Student: A lone glutamate sits at the end of a glycine-rich helix in this site, on the RNA-binding domain of a bacterial DbpA/CsdA DEAD box helicase. How does a nanobody meet it?

The target sequence: MARLWMSVGEAHGVAPGDVVGCILGETGLPSGTVGVVDIRERHTFVDVAAESANAIITKLNRTTIRGQRLKVKFA

The starting nanobody: QVKLEESGGGLVQAGRSLRLSCAASEHTKNVIKMGWFRQAPGKERESVAVILFWNGRTSYADSVKGRFTISRDNAKKTLYLQMNSLKPEDTAVYYCAARDYTKNYFDSWGQGTQVTVSS

Predicted structure:
């Protein structure tokens, strides 16, 4: 697993389903791709399959969660 | 598991409008999408409208496009289906459903609300 940092958190109304739904829905990857989701106030850490991390970063940097433009990088 | 309770069904004349509501109880944090489904007598249950939670994108069955609108109020944890220009073929039991991210299917369902459209 690789840990990613996401520029959204509780302050933006983000819940675990939004994080997982965004990753799987935007990438088409299987449900086992996503591990622990740790939502903080203004950012989120999420564990993903290491082999998928670059694809996830690429896709999610082009999308939004809850109307918020995402920035995603390695933690 | 999310508890879902539909309301707003009834008898309505063709060409008129009806708005369905679905109250979601607790545990919506893990929900990735919700939708409305319907089942007419002697037919299989079909998807009517779906909304994705993370980005708000919606999809509709071809038979209801332009007439029905799905929407969600996050603060009230309520899902809506605005049904305009109703036709007799829209007559069915309408179900609210939700999908938890741990499932590959809609795993939570309401009891349904009857919509009857008369000519």
């Amino acid at each position: 697993m690789a840990r990613l940092w996401m520029s959204v958190g509780e302050a933006h109304g983000v819940a675990p389903g939004d994080v997982v739904g965004c990753i799987l829905g935007e990438t088409g990857l299987p449900s086992g791709t996503v591990g622990v989701v740790d939502i903080r106030e203004r950012h989120t850490f999420v564990d993903v399959a290491a082999e998928s991390a670059n694809a996830i970063i690429t896709k999610l940097n082009r999308t939004t969660i809850r109307g918020q433009r995402l920035k995603v990088k390695f933690a | 598991q999310v508890k879902l309770e539909e309301s707003g069904g009834g008898l309505v004349q063709a060409g008129r409008s009806l708005r369905l509501s679905c109250a979601a109880s607790e545990h919506t944090k893990n929900v990735i999408k919700m939708g409305w489904f319907r089942q007419a007598p002697g037919k299989e249950r079909e998807s009517v409208a779906v909304i994705l939670f993370w980005n708000g994108r919606t999809s509709y069955a071809d038979s209801v496009k332009g007439r029905f609108t799905i929407s969600r109020d996050n603060a009230k944890k309520t899902l809506y289906l605005q049904m305009n220009s109703l036709k007799p073929e829209d007559t069915a039991v309408y179900y609210c459903a939700a999908r938890d991210y741990t499932k590959n299917y809609f795993d939570s369902w309401g009891q349904g609300t009857q919509v009857t459209v008369s000519s």

Tutor: With each chain numbered sequentially, that glutamate is target E26. Nanobody W54 and N55 hydrogen-bond to it, and R57 forms a salt bridge. Nanobody K29, I32 and Y101 lie around the start of the helix. Every structure and effect here comes from a computational prediction, not a measurement. Each mutant is compared with the template, the best design so far.

Student: What about K to Y at position 29 in CDR1, with W to Q at 54 in CDR2?

Tutor: That is predicted to diminish binding greatly, leaving no reliable pose. W54 covers target D18, G21, C22 and G25. Glycines expose a flat surface suited to a ring, which glutamine lacks, though Y29 may share the blame.

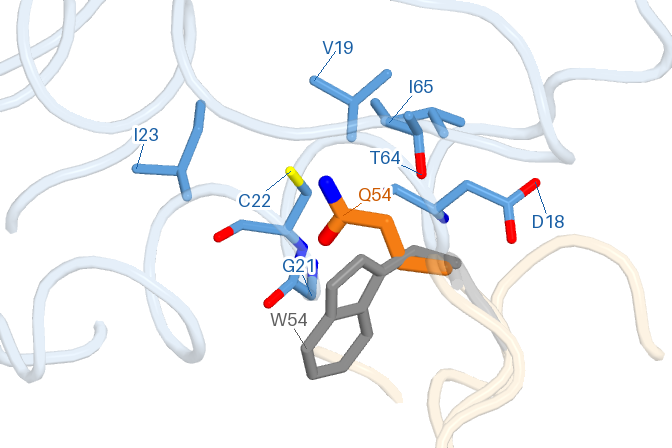
W to Q at 54, overlaid on the template's pose near target D18, G21 and C22, with the old side chain gray, the new orange and the target blue. In every panel, a dashed line is a polar contact in that particular model; the description keeps to bonds found in a majority of the models.

Student: And F to R at position 53 with N to L at 55, both in CDR2?

Tutor: Predicted binding diminishes sharply, and the placement becomes uncertain. Leucine cannot keep N55's hydrogen bond to target E26, and arginine may be repelled by target R66, which F53 grazes.

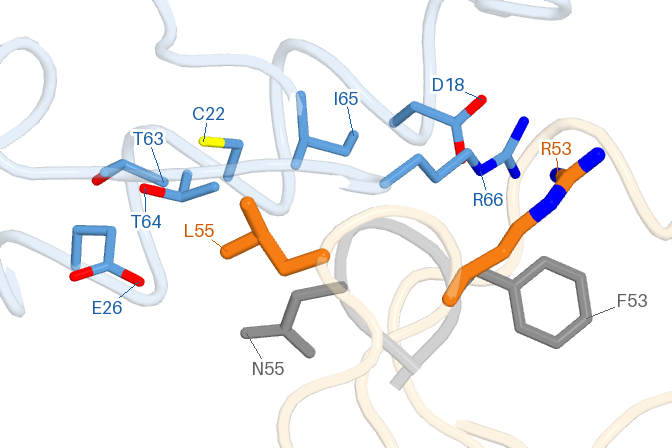
F to R at 53 and N to L at 55, near target D18, E26 and R66.

Student: How about N to H at position 30 in CDR1, with G to D at 56 in CDR2?

Tutor: This is predicted to boost binding and becomes the template. N30 only brushes target P16, whereas H30 rests against it, ring on ring. That plausibly helps, although D56, with no steady contact, could act indirectly. N55 loses its hydrogen bond to target E26.

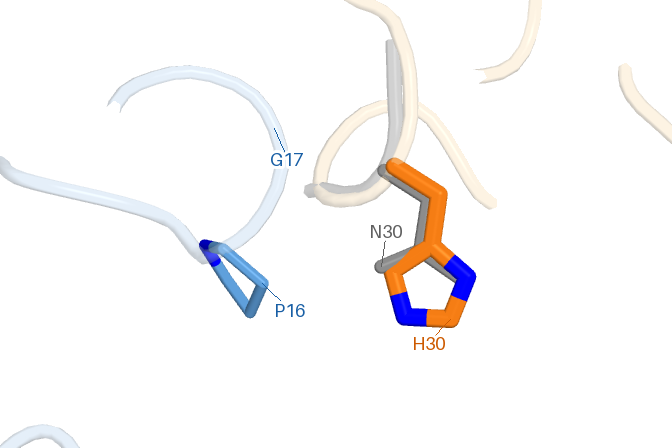
N to H at 30, beside target P16 and G17.

Student: What of V to L at position 31 in CDR1, N to V at 55, and Y to E at 101 in CDR3?

Tutor: Binding is expected to diminish greatly, with no dependable pose. Y101 covers target P16, G17 and V20, a nonpolar patch that probably suits a charge poorly. V31 and N55 have only glancing contacts to lose.

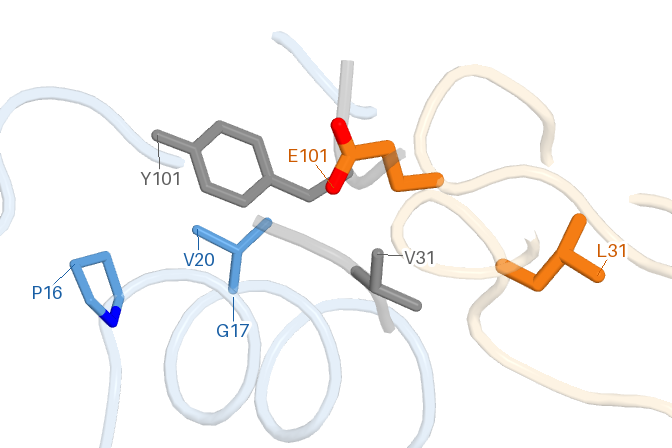
Y to E at 101 and V to L at 31, near target P16, G17 and V20.

Student: And F to Y at position 53 with Y to N at 101?

Tutor: Modelled binding diminishes steeply, and no clear pose emerges. Position 53 keeps its ring, so suspicion falls on asparagine, which is small and polar for that patch.

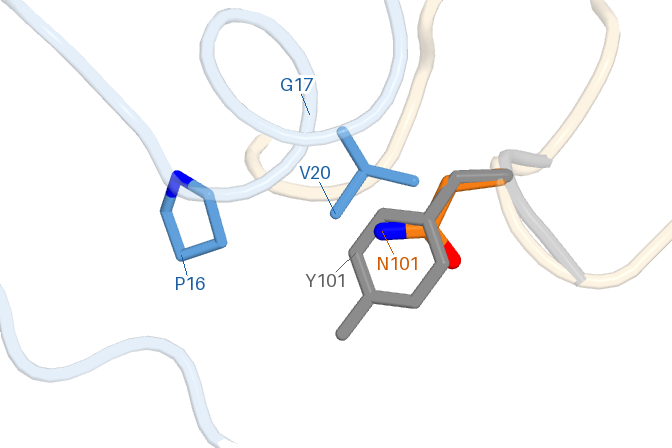
Y to N at 101, overlaid on the template's pose by target P16, G17 and V20.

Student: What follows from F to H at position 53 with N to S at 104 in CDR3?

Tutor: The pair is predicted to diminish binding. H53 skims target D18 and R66 as F53 does, while the shorter S104 loses a faint contact with target S31. These small differences hardly explain the result.

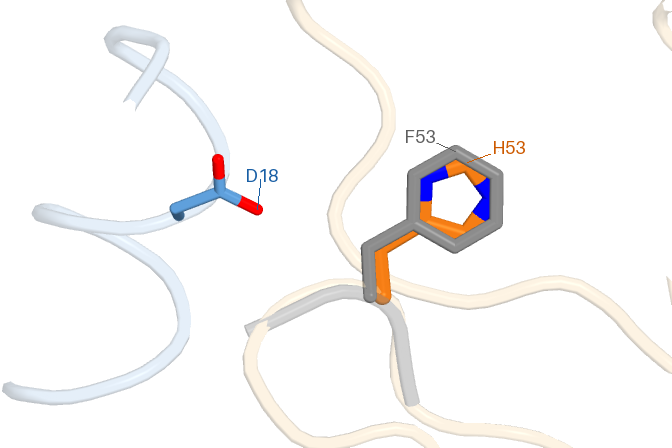
F to H at 53, beside target D18.

Student: How does H to E at position 30 fare, with Y to S at 101?

Tutor: It is predicted to diminish binding greatly, without a trustworthy pose. Both rings that lean on target P16 are gone, and their polar replacements probably cover it poorly.

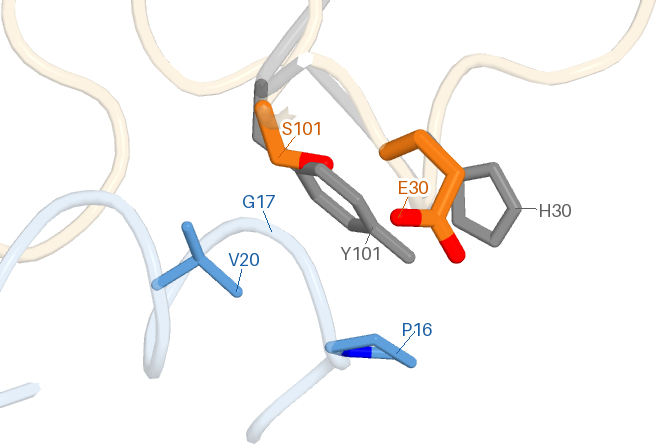
H to E at 30 and Y to S at 101, near target P16, G17 and V20.

Student: In CDR1, what about K to L at position 29 with I to S at 32?

Tutor: Predicted binding diminishes, so the template stays. L29 preserves the packing against target A15 and the backbone hydrogen bond to target G17. Serine, however, scarcely reaches target G17 and G21, which I32 covers, so lost nonpolar bulk is the likelier cause.

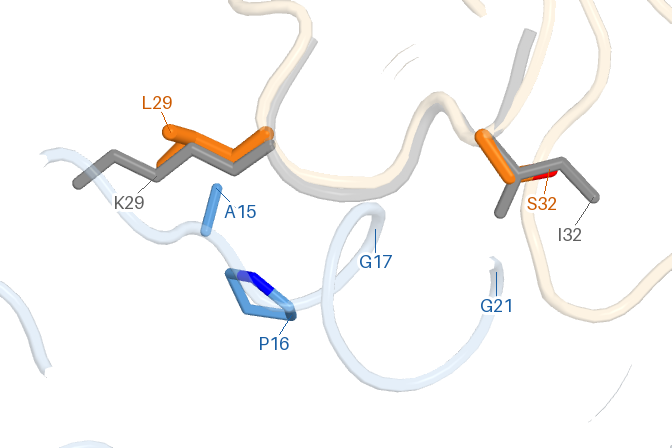
K to L at 29 and I to S at 32, near target A15, G17 and G21.

Student: What about F to S at position 53 with Y to I at 101?

Tutor: Binding is expected to diminish. Yet isoleucine still covers target P16, G17 and V20, S53 hydrogen-bonds to target D18, and W54 gains contact with target I65. The contacts do not account for the loss.

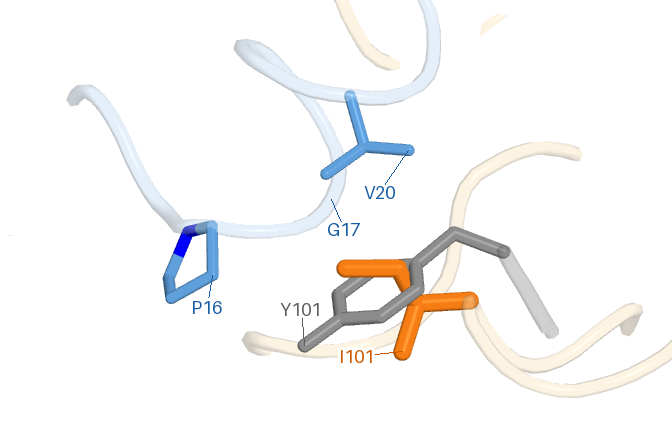
Y to I at 101, against target P16, G17 and V20.

Student: And L to R at position 52 with W to Y at 54, both in CDR2?

Tutor: Together they are predicted to boost binding, giving a new template. Y54 lies on target D18, G21, C22 and now E26 rather than G25, keeping the hydrogen bond to E26 and the backbone bond to target R66. Tyrosine, like tryptophan, pairs a flat ring with a donor. R52 newly grazes target G25, and N104 gains hydrogen bonds to target S31. Neither substitution can claim the credit alone.

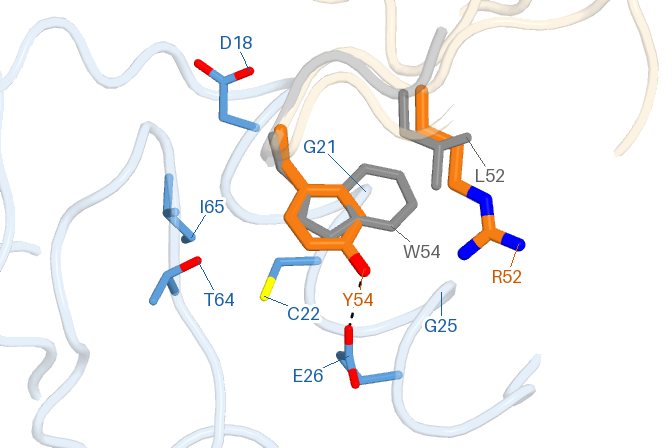
W to Y at 54 and L to R at 52, near target G21, C22, G25 and E26.

Student: What of K to R at position 29, V to M at 31 and F to Q at 53?

Tutor: Computed binding diminishes greatly. R29 hydrogen-bonds to the backbone of target V14, but the backbone bond to target G17 disappears. I32 also leaves that glycine, and N104 loses one bond to target S31, suggesting shifted loops. M31 and Q53 remain marginal.

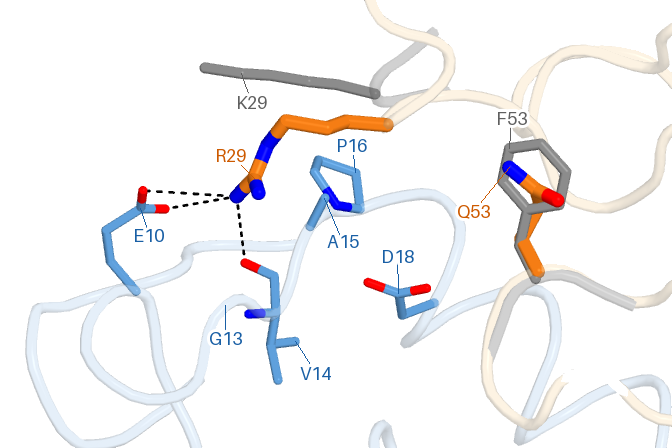
K to R at 29 and F to Q at 53, near target V14, A15 and D18.

Student: How about H to N at position 30, F to N at 53, and Y to R at 105 in CDR3?

Tutor: These are predicted to diminish binding sharply. N30 gives up the packing on target P16, consistent with a useful ring there, and N104 loses both bonds to target S31. Position 53 stays peripheral, and 105 has no steady contact either way.

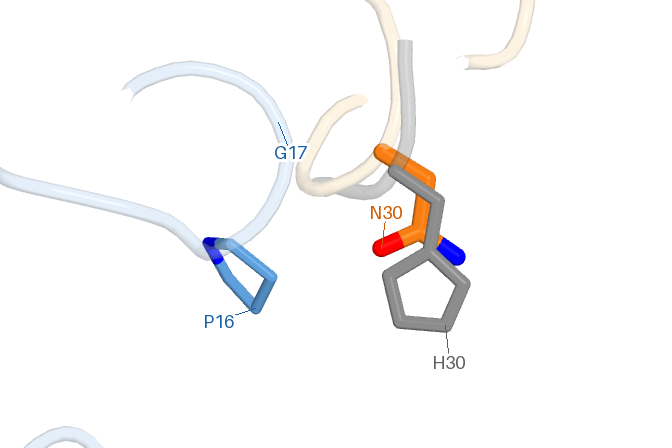
H to N at 30, beside target P16 and G17.

Student: And I to M at position 32, F to N at 53, and R to F at 99 in CDR3?

Tutor: This mutant is predicted to boost binding and becomes the template. M32 lies against target V20 and G21 instead of G17 and G21, perhaps because flexible methionine reaches farther. N53 stays peripheral, and F99 loses R99's faint touch on target L24. Framework N74 gains a hydrogen bond to target R66, while K29 leaves target A15 and N104 loses its bond to the target S31 backbone. The individual contributions cannot be separated.

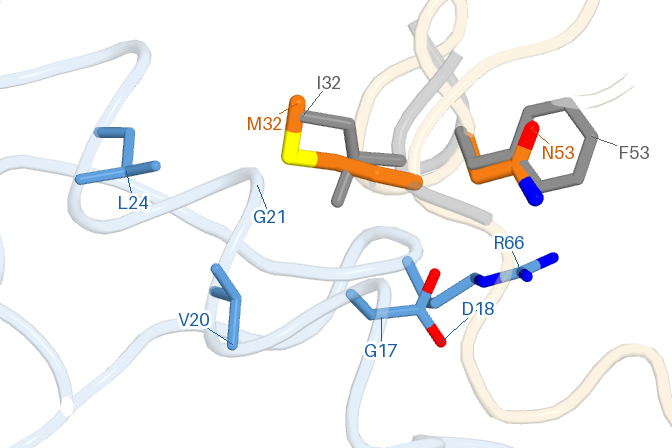
I to M at 32 and F to N at 53, near target D18, V20, G21 and R66.

Student: What happens with K to N at position 29, Y to K at 54 and N to D at 55?

Tutor: Predicted binding diminishes greatly, and the pose is unresolved. The ring over target G21 and C22 is gone, and D55 may bring a repelling charge toward target E26.

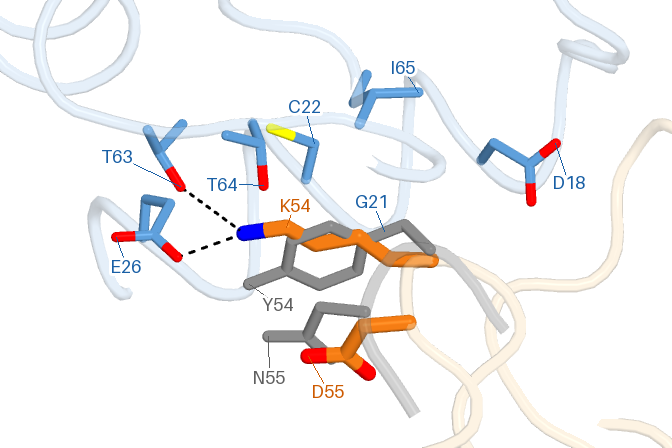
Y to K at 54 and N to D at 55, near target G21, C22 and E26.

Student: And N to K at position 55 with Y to D at 101?

Tutor: Binding is expected to diminish steeply, with no convincing placement. Lysine might complement target E26, but aspartate is probably a poor cover for target P16 and V20.

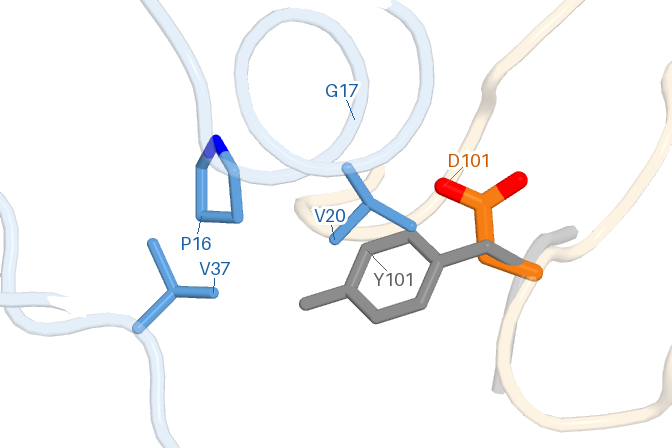
Y to D at 101, overlaid on the template's pose by target P16, G17 and V20.

Student: What about Y to E at position 54 with Y to F at 101?

Tutor: That is predicted to diminish binding greatly. F101 keeps tyrosine's contacts, but E54 replaces a hydrogen bond to target E26 with a like charge, the likelier culprit. R52 gains a salt bridge to that target glutamate and packs against target G25, while N74 loses its bond to target R66.

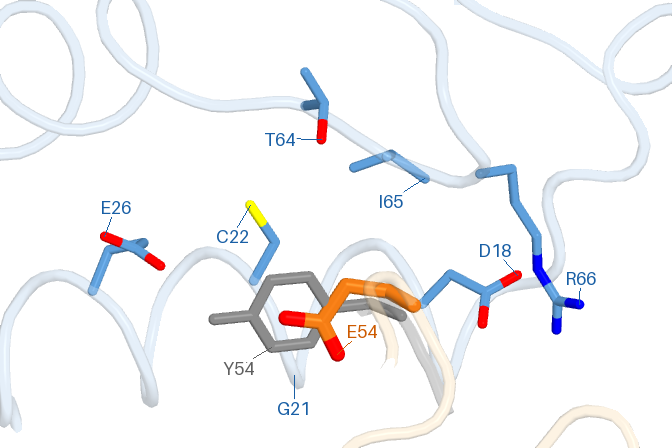
Y to E at 54, near target D18, E26 and R66.

Student: And N to G at position 53 with Y to M at 101?

Tutor: Modelled binding diminishes sharply, leaving no reliable pose. Glycine may loosen CDR2, and methionine lacks the flat face that Y101 presents to target P16 and G17.

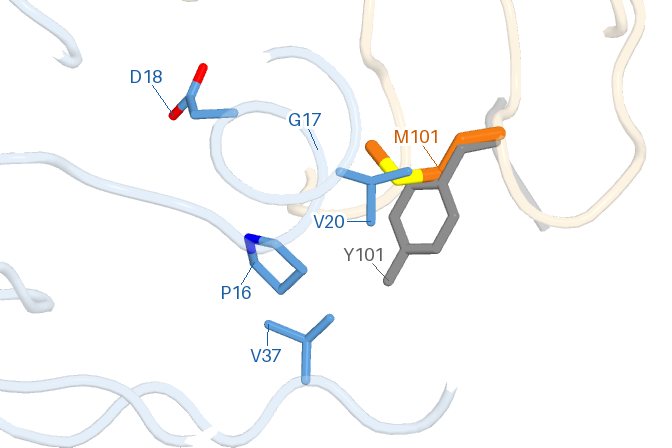
Y to M at 101, overlaid on the template's pose by target P16, G17 and V20.

Student: Which design is best overall?

Tutor: The template carrying H30, M32, R52, N53, Y54, D56 and F99. These substitutions are predicted to boost binding greatly over the start, with moderate confidence in the modelled interface.

Its sequence: QVKLEESGGGLVQAGRSLRLSCAASEHTKHVMKMGWFRQAPGKERESVAVIRNYNDRTSYADSVKGRFTISRDNAKKTLYLQMNSLKPEDTAVYYCAAFDYTKNYFDSWGQGTQVTVSS

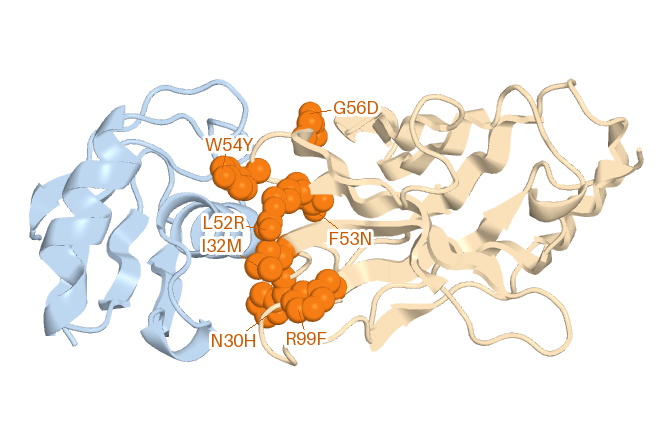
The final complex, with the target pale blue, the nanobody pale orange and the substituted side chains as orange spheres.

Student: What does this target want from a binder?

Tutor: The predictions favor rings laid along its glycine-rich helix. At nanobody position 54, they favor an aromatic donor such as tyrosine, covering target G21 and C22 while bonding to target E26, which R57 also engages. They favor histidine at 30 and tyrosine at 101 around target P16, and a sizeable nonpolar side chain at 32. Backbone bonds from positions 29 and 54 to target G17 and R66 complete the interface.

They disfavor negative charge at 54, loss of its ring, and small polar or acidic residues at 101. Even mutants with nonpolar replacements at 101 fall short. Since every mutant combines substitutions, each of these preferences remains an inference.